A nanobody against a LytTR family regulator from Lactiplantibacillus pentosus

The surface we are looking at belongs to a LytTR family transcriptional regulator from Lactiplantibacillus pentosus, possibly a single domain of it. The patch our nanobody covers is built mostly from helices, with some strand and loop, and it mixes hydrophobic side chains with polar and charged ones.

Here is the target: MNHTRLNFSKRTVTAKLSEIVVANPSFIRVHRSFAVNVPNIEMMDRSLQMLMMNNGDQIPVARRMLAEVGAIIRSFNAGEGGVIGVQ

And here is the starting nanobody: QVQLVESGGGSVQAGGSLRLSCAASGNTSNILTYGWFRQAPGKEREGVAALLVLGDTPYYADSVKGRFTVSLDNAKNTVYLQMNSLKPEDTALYYCAAIRLTRSSSTSRRTADWYWGQGTQVTVSA

Computed backbone of the complex, before any changes:
Amino acid sequence: MNHTRLNFSKRTVTAKLSEIVVANPSFIRVHRSFAVNVPNIEMMDRSLQMLMMNNGDQIPVARRMLAEVGAIIRSFNAGEGGVIGVQ
Amino acid sequence: QVQLVESGGGSVQAGGSLRLSCAASGNTSNILTYGWFRQAPGKEREGVAALLVLGDTPYYADSVKGRFTVSLDNAKNTVYLQMNSLKPEDTALYYCAAIRLTRSSSTSRRTADWYWGQGTQVTVSA
């Protein structure tokens, strides 16, 4: 049984990853042991394979996940910064 | 504003199958995940399955693994839940959810907006 930690701003939860993601589908798996709440990602450093979370936490990203996580971040950064002032 | 409409619920005997559908409409850009949840009378709502849209990556609760399959038809913006080998304990109101990432107008930070359907009833008799 795998222990999985959720990154909430000030909380860590040990639980099975699949159960956590189905209950909290704003989270994505980034590592065999970590899932993160996507809105809380501040940045990703691809060379260090790390996410910086908005609370200062640094979370590792598995090498095989870098491309998918990067694509998610780019998609939502474009919406964040490039979302045409959709009012 | 995302609208979600579930269909495909009904009554079936134990061991049977049903396929639920969830049609998404409105502003479906930037949907991170679709989820299926269920709530039986007297119980808390629980997550059943989730599908990460960009990678087409499914996740399942242990209680349904091997029996349920979530999938997405991107062209139709429709999420499915194939439910096989149904058990009486699967009886519940099933809800579709969508998680859309947006920028908060008040804080300028990315937020997760949750959208819910009205639910479709699944009843499994012994």
């Amino acid at each position: 049984m795998n222990h999985t930690r959720l990154n909430f701003s000030k909380r860590t939860v040990t639980a099975k990853l699949s159960e956590i993601v189905v209950a909290n589908p704003s989270f994505i798996r980034v590592h065999r042991s970590f899932a993160v709440n996507v809105p809380n990602i501040e940045m990703m450093d691809r060379s260090l394979q790390m996410l910086m979370m908005n609370n200062g936490d640094q979370i590792p990203v598995a090498r095989r996940m870098l491309a998918e996580v990067g694509a998610i971040i780019r998609s939502f950064n474009a919406g964040e910064g490039g979302v045409i002032g959709v009012q | 504003q995302v609208q979600l409409v579930e269909s495909g619920g009904g009554s079936v005997q134990a061991g049977g199958s049903l396929r639920l559908s969830c049609a998404a409409s409105g502003n479906t850009s930037n949907i991170l995940t679709y989820g299926w949840f269920r709530q039986a009378p007297g119980k808390e709502r629980e997550g059943v399955a989730a599908l990460l849209v960009l990678g087409d990556t499914p996740y399942y609760a242990d209680s349904v693994k091997g029996r349920f399959t979530v999938s997405l038809d991107n062209a139709k913006n429709t999420v499915y839940l194939q439910m096989n080998s149904l058990k009486p304990e699967d009886t519940a109101l099933y809800y579709c959810a969508a998680i859309r990432l947006t920028r908060s107008s008040s804080t300028s930070r990315r937020t997760a907006d949750w959208y819910w359907g009205q639910g479709t009833q699944v009843t499994v008799s012994a």

All structures and outcomes here are computed, with binding judged from predicted complexes and never measured. Numbering runs sequentially along each chain, without an antibody scheme.

At the outset, the nanobody's T33, F37, I99 and W114 gather around target P25. Its L32, L52 and L54 meet target I72, while L101 and R110 cover target P39 and F76. We compare each variant with the best design so far, which we call the parent.

We begin in CDR3. Applied to the parent, T102V is predicted to be binding-neutral. The threonine has no steady contact with the target, and valine, similar in shape but without the hydroxyl, only grazes target F76. We keep threonine.

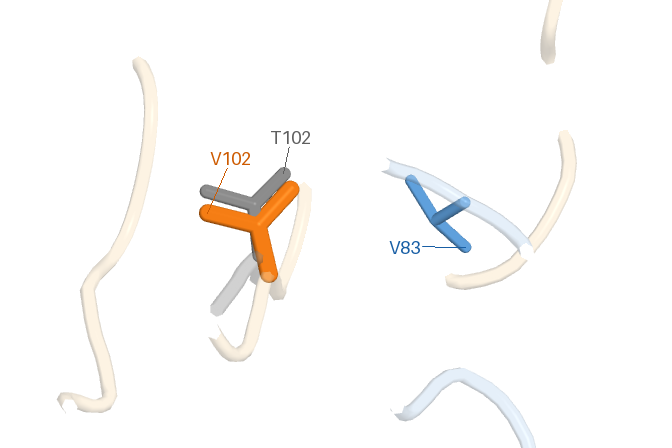
T102V is shown near target V83, with the old side chain in gray, the new one in orange and the target in blue. The close-ups each come from a single predicted structure, whose polar contacts are dashed; the discussion ignores those that don't recur across predictions.

It would seem that T111K, also in CDR3, leaves predicted affinity where it was. Both side chains merely brush target P39, so the added charge appears to find no partner. The parent stands.

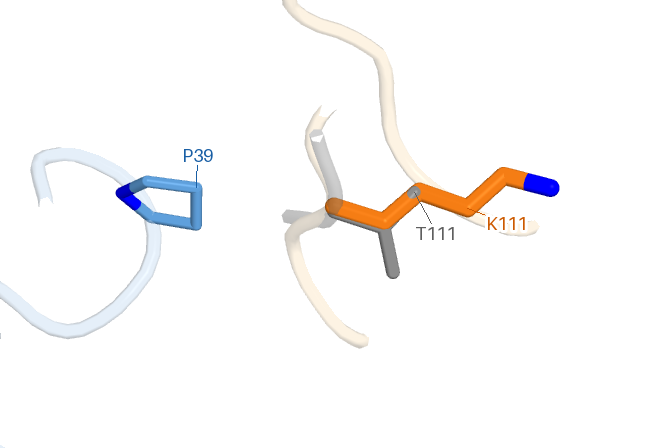
T111K is shown beside target P39.

The A50S variant, in CDR2, is expected to be just as able to bind as the parent. Alanine rests against target V22, and so does serine. A small hydroxyl seems tolerated without contributing, and alanine stays.

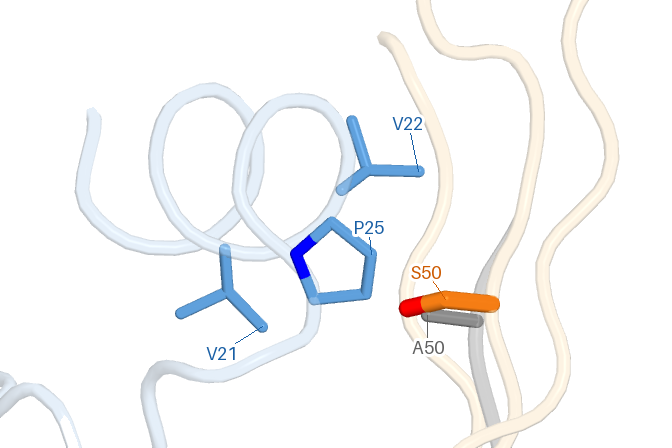
A50S is shown with target V21, V22 and P25.

Next we assess Y59K in CDR2, and its modelled binding is weaker than the parent's. Tyrosine lies against target V21 and R29, whereas lysine keeps only V21. An aromatic ring can make a good surface for an arginine, while another positive charge is probably a poor neighbor. We keep tyrosine.

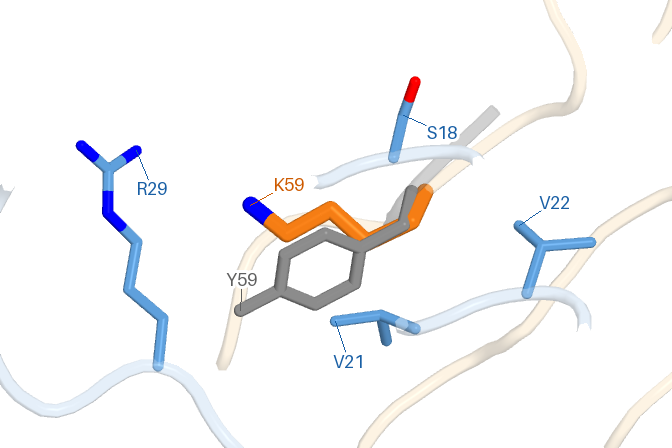
Y59K is shown with target S18, V21, V22 and R29.

We try R110T in CDR3, and binding holds steady in the model. Arginine hydrogen-bonds to target N77 and the backbone of I41, and forms a salt bridge with E80. Threonine gives these up but still touches P39 and F76, and the nanobody's R103 picks up target G82. Those polar bonds may bring little net benefit, perhaps because water competes for them. The change is not adopted.

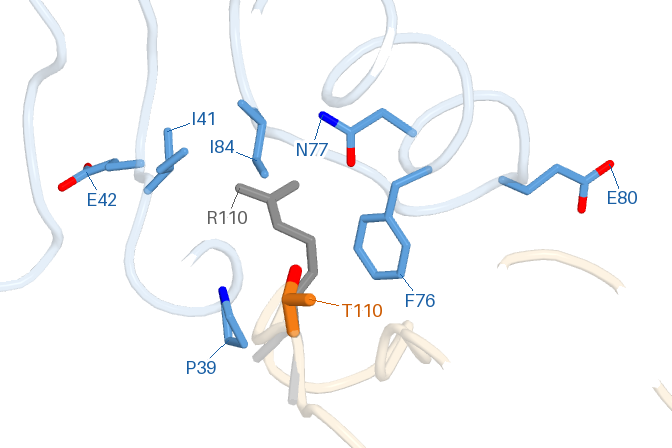
R110T is shown with target residues including P39, I41, F76, N77 and E80.

For I99R, in CDR3, the affinity prediction is a steep decline from the parent. Isoleucine sits against target P25 and S26. With arginine, the model settles on no reliable arrangement, so we have no new contacts to read. A long, charged side chain plausibly fits badly beside the proline ring. Isoleucine stays.

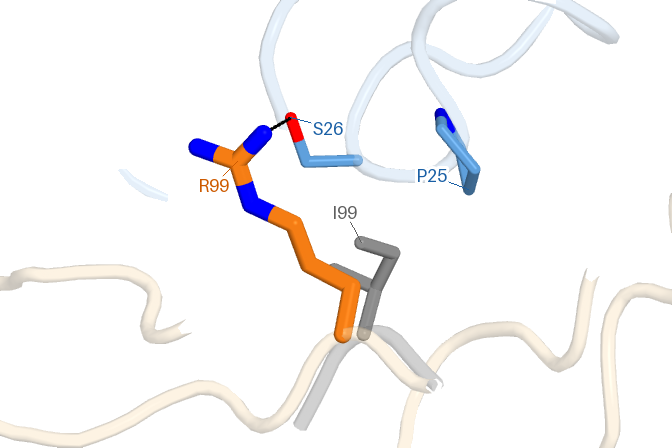
I99R is shown with target P25 and S26.

Applied to the parent, R110P is predicted to favor binding. Proline loses arginine's polar bonds, keeps target P39 and F76, and adds V83 and I84. Elsewhere, the nanobody's R103 gains a backbone hydrogen bond to target E80 and contact with V83, and its D62 meets target E19. Threonine shed the same bonds without a gain, so the wider hydrophobic contact is a likely reason, perhaps helped by a stiffer loop. R110P is carried forward into the parent.

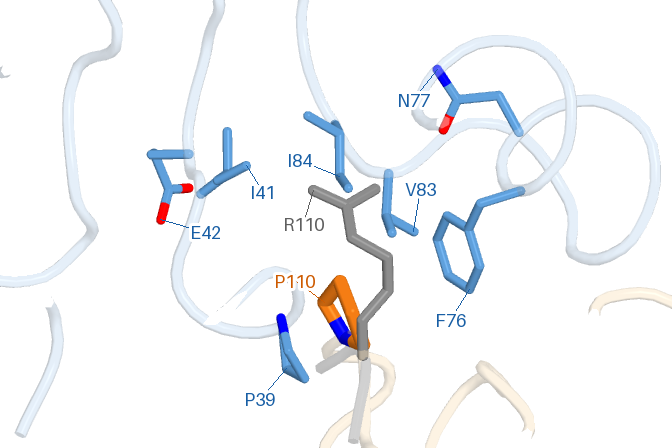
R110P is shown with target residues including P39, F76, V83 and I84.

It would seem that W114Y, in CDR3, leaves computed affinity level with this new parent. Tryptophan and tyrosine both lean on target P25, suggesting that either aromatic face can serve the proline. We keep tryptophan.

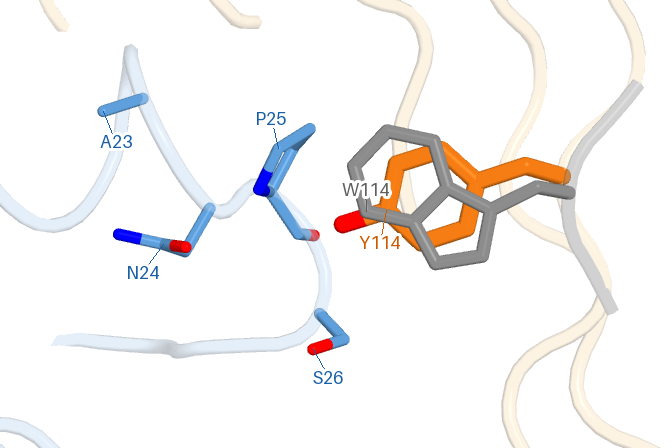
W114Y is shown with target A23, N24, P25 and S26.

The L32I variant, in CDR1, is expected to leave the nanobody less able to bind. Leucine reaches target S26, I28, V38 and I72, but isoleucine reaches only V38. Although the nanobody's G55 gains a backbone hydrogen bond to target E68, its L52 loses target I72, its D62 loses packing against target E19, and its R103 loses a backbone bond to target E80. Moving the branch point seems enough to spoil the fit, so leucine stays.

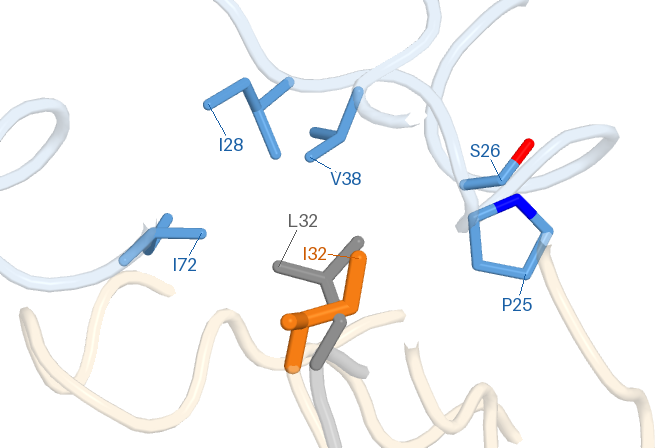
L32I is shown with target P25, S26, I28, V38 and I72.

Now we assess T102V with P110 in place, and predicted binding is on par with the parent's. Threonine skims target F76 and E80, and valine skims only F76. The nanobody's R103 gains target F76 but loses a backbone bond to E80, and its P110 loses target V83. These shifts appear to add up to little, and the parent stands.

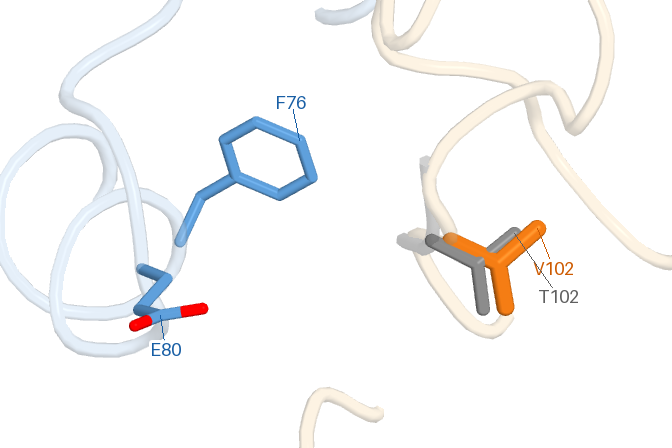
T102V is shown with target F76 and E80.

We try R103Y in CDR3, and binding drops in the model. Tyrosine still lies against target E80 and V83, but arginine's hydrogen bonds with E80 disappear, and the nanobody's P110 loses target I84. Either loss could matter, as could removing a positive charge beside a glutamate. We keep arginine.

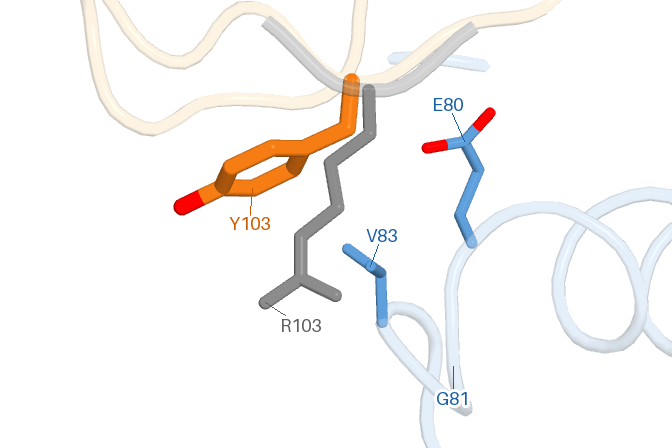
R103Y is shown with target E80, G81 and V83.

For A50M, predicted affinity shows no departure from the parent. Methionine extends beyond alanine's partner, target V22, to touch V21 and P25 as well. The contacts do not explain why this extra packing earns nothing. Alanine stays.

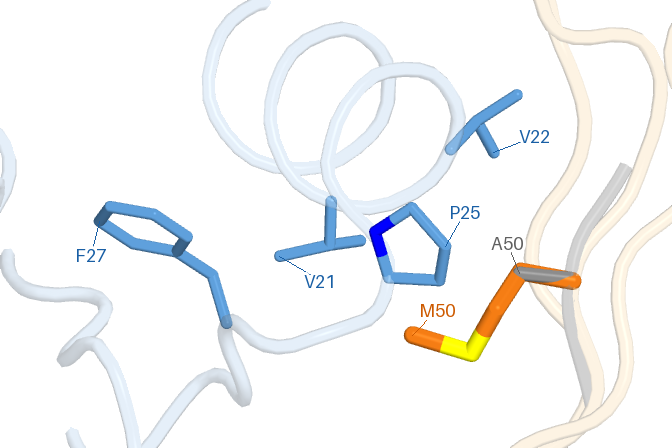
A50M is shown with target V21, V22, P25 and F27.

Applied to the parent, L52Q in CDR2 is predicted to disfavor binding. Leucine touches target I28, E68 and I72, while glutamine holds only I28. The nanobody's L54 and D62 also lose their packing against target A71 and E19, respectively. A polar amide is probably ill suited to this largely hydrophobic spot, and we leave it behind.

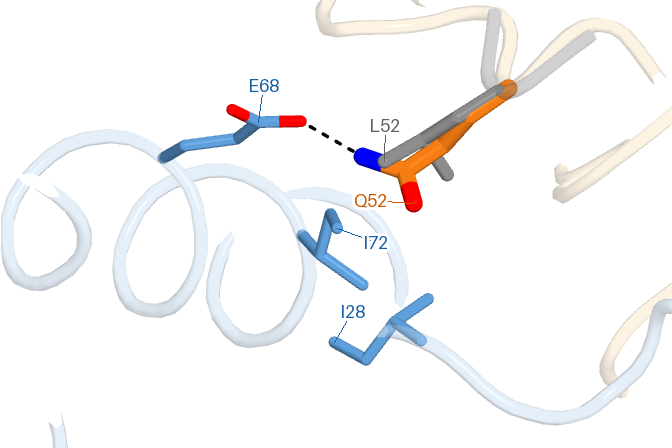
L52Q is shown with target I28, E68 and I72.

It would seem that G55K, further along CDR2, leaves computed affinity lower. Glycine hardly reaches target E68, and lysine lies against it without forming a salt bridge. The nanobody's T57 loses its hydrogen bond to that glutamate and its L32 loses target I72, though its N30 gains a bond to target E80. A side chain here may unsettle its neighbors, so glycine stays.

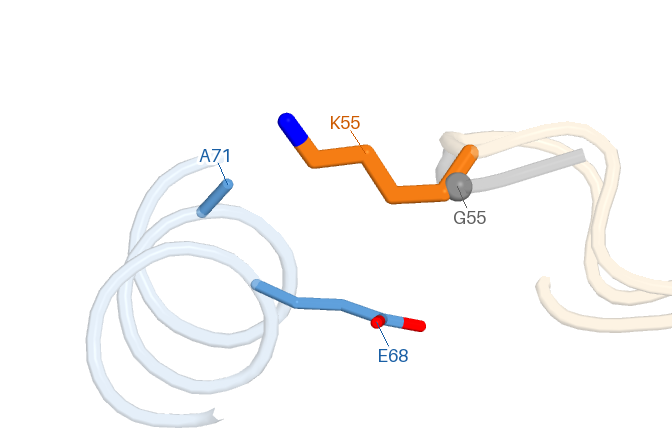
G55K is shown with target E68 and A71.

The L52V variant is expected to leave the nanobody better able to bind. Of leucine's partners, target I28, E68 and I72, valine retains only E68, so the contacts alone do not explain the gain. Given the glutamine result, we might infer that a compact, nonpolar side chain lets the loop sit more comfortably. L52V joins R110P in the parent.

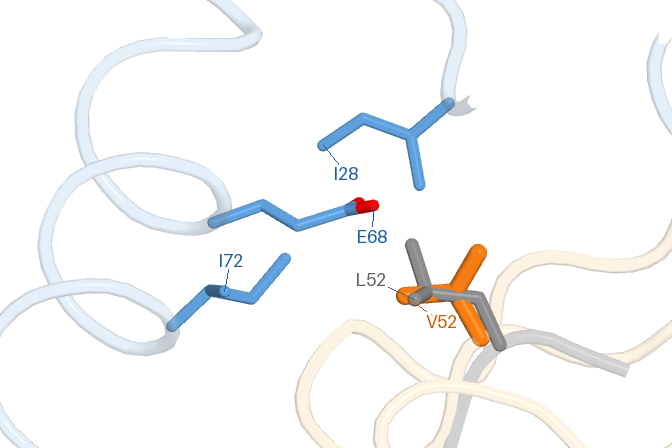
L52V is shown with target I28, E68 and I72.

We turn to I99K, whose modelled binding is far weaker than the parent's. Where isoleucine rests on target P25 and S26, lysine yields no trustworthy placement. This echoes arginine and supports the inference that the site rejects long, positive side chains. We keep isoleucine.

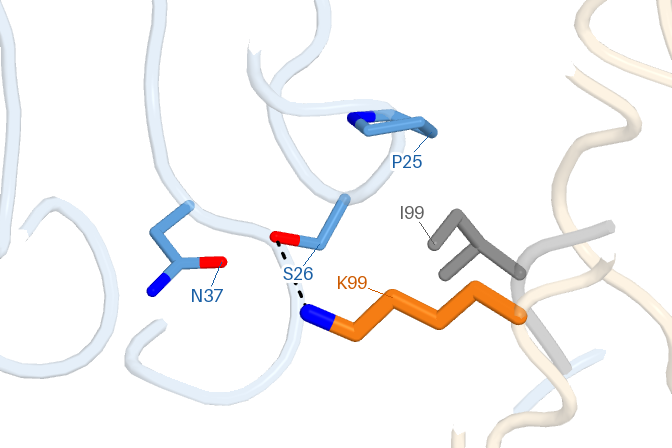
I99K is shown with target P25, S26 and N37.

We try R103K, and binding holds steady in the model. Arginine touches target E80 and V83 and bonds to the E80 backbone. Lysine touches F76 and E80 and bonds to E80 through its own backbone. Meanwhile, the nanobody's N30 gains a bond to target E80, and its P110 loses target V83. Keeping the charge and a hydrogen bond may be what separates lysine from tyrosine. The parent stands.

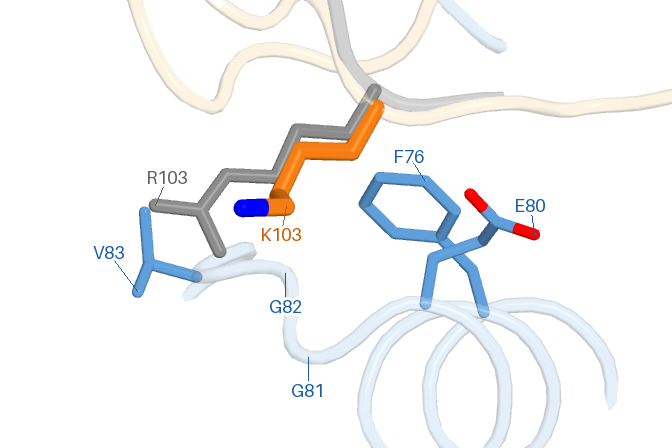
R103K is shown with target F76, E80, G81, G82 and V83.

For N30Y, in CDR1, the affinity prediction is a decline from the parent. Asparagine hydrogen-bonds to target S75, and tyrosine trades that bond for contact with S75 and G79. The ring apparently does not repay the lost bond, so asparagine stays.

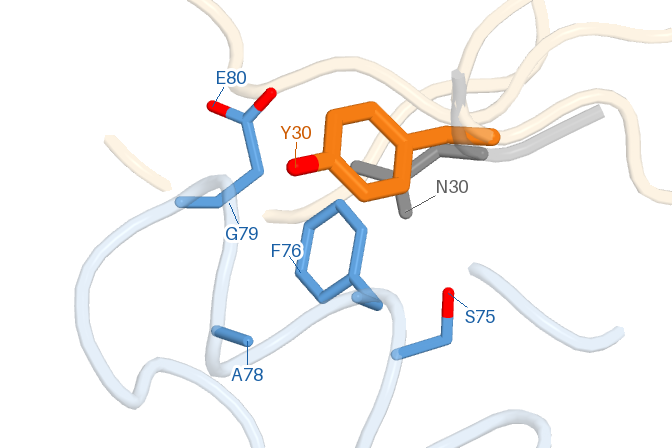
N30Y is shown with target S75, F76, A78, G79 and E80.

The best design overall is therefore L52V+R110P, predicted to bind far better than the start, with a confidently modelled interface.

Here is its sequence: QVQLVESGGGSVQAGGSLRLSCAASGNTSNILTYGWFRQAPGKEREGVAALVVLGDTPYYADSVKGRFTVSLDNAKNTVYLQMNSLKPEDTALYYCAAIRLTRSSSTSRPTADWYWGQGTQVTVSA

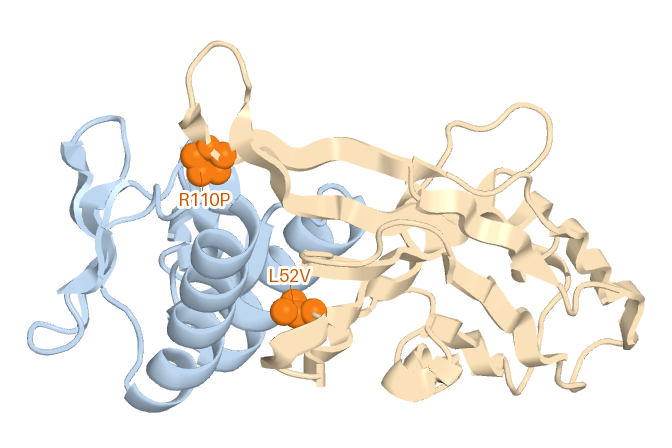
The whole final complex is shown with the target in pale blue, the nanobody in pale orange and the side chains of L52V+R110P as orange spheres.

So what does this target want from a binder? The predictions favor a largely hydrophobic surround for target P25, supplied by the nanobody's T33, F37, I99 and either tryptophan or tyrosine at 114. They favor leucine at binder position 32, reaching target I28, V38 and I72, a compact valine at binder position 52, and proline at binder position 110 against target P39, F76, V83 and I84. Around these, they favor the nanobody's Y59 against target V21 and R29, its N30 bonded to target S75, and arginine or lysine at its position 103 beside target E80. Binder positions 33 and 37 are untested, so their role rests on contacts alone, while 50, 102 and 111 are indifferent to the changes tried.

On the nanobody, the predictions argue most strongly against a long, positive side chain at 99. They also discourage lysine at 55 or 59, glutamine at 52, isoleucine at 32 and tyrosine at 30 or 103. What they favor on this surface is hydrophobic side chains of well-matched shape, with added bulk or charge bringing no gain by itself.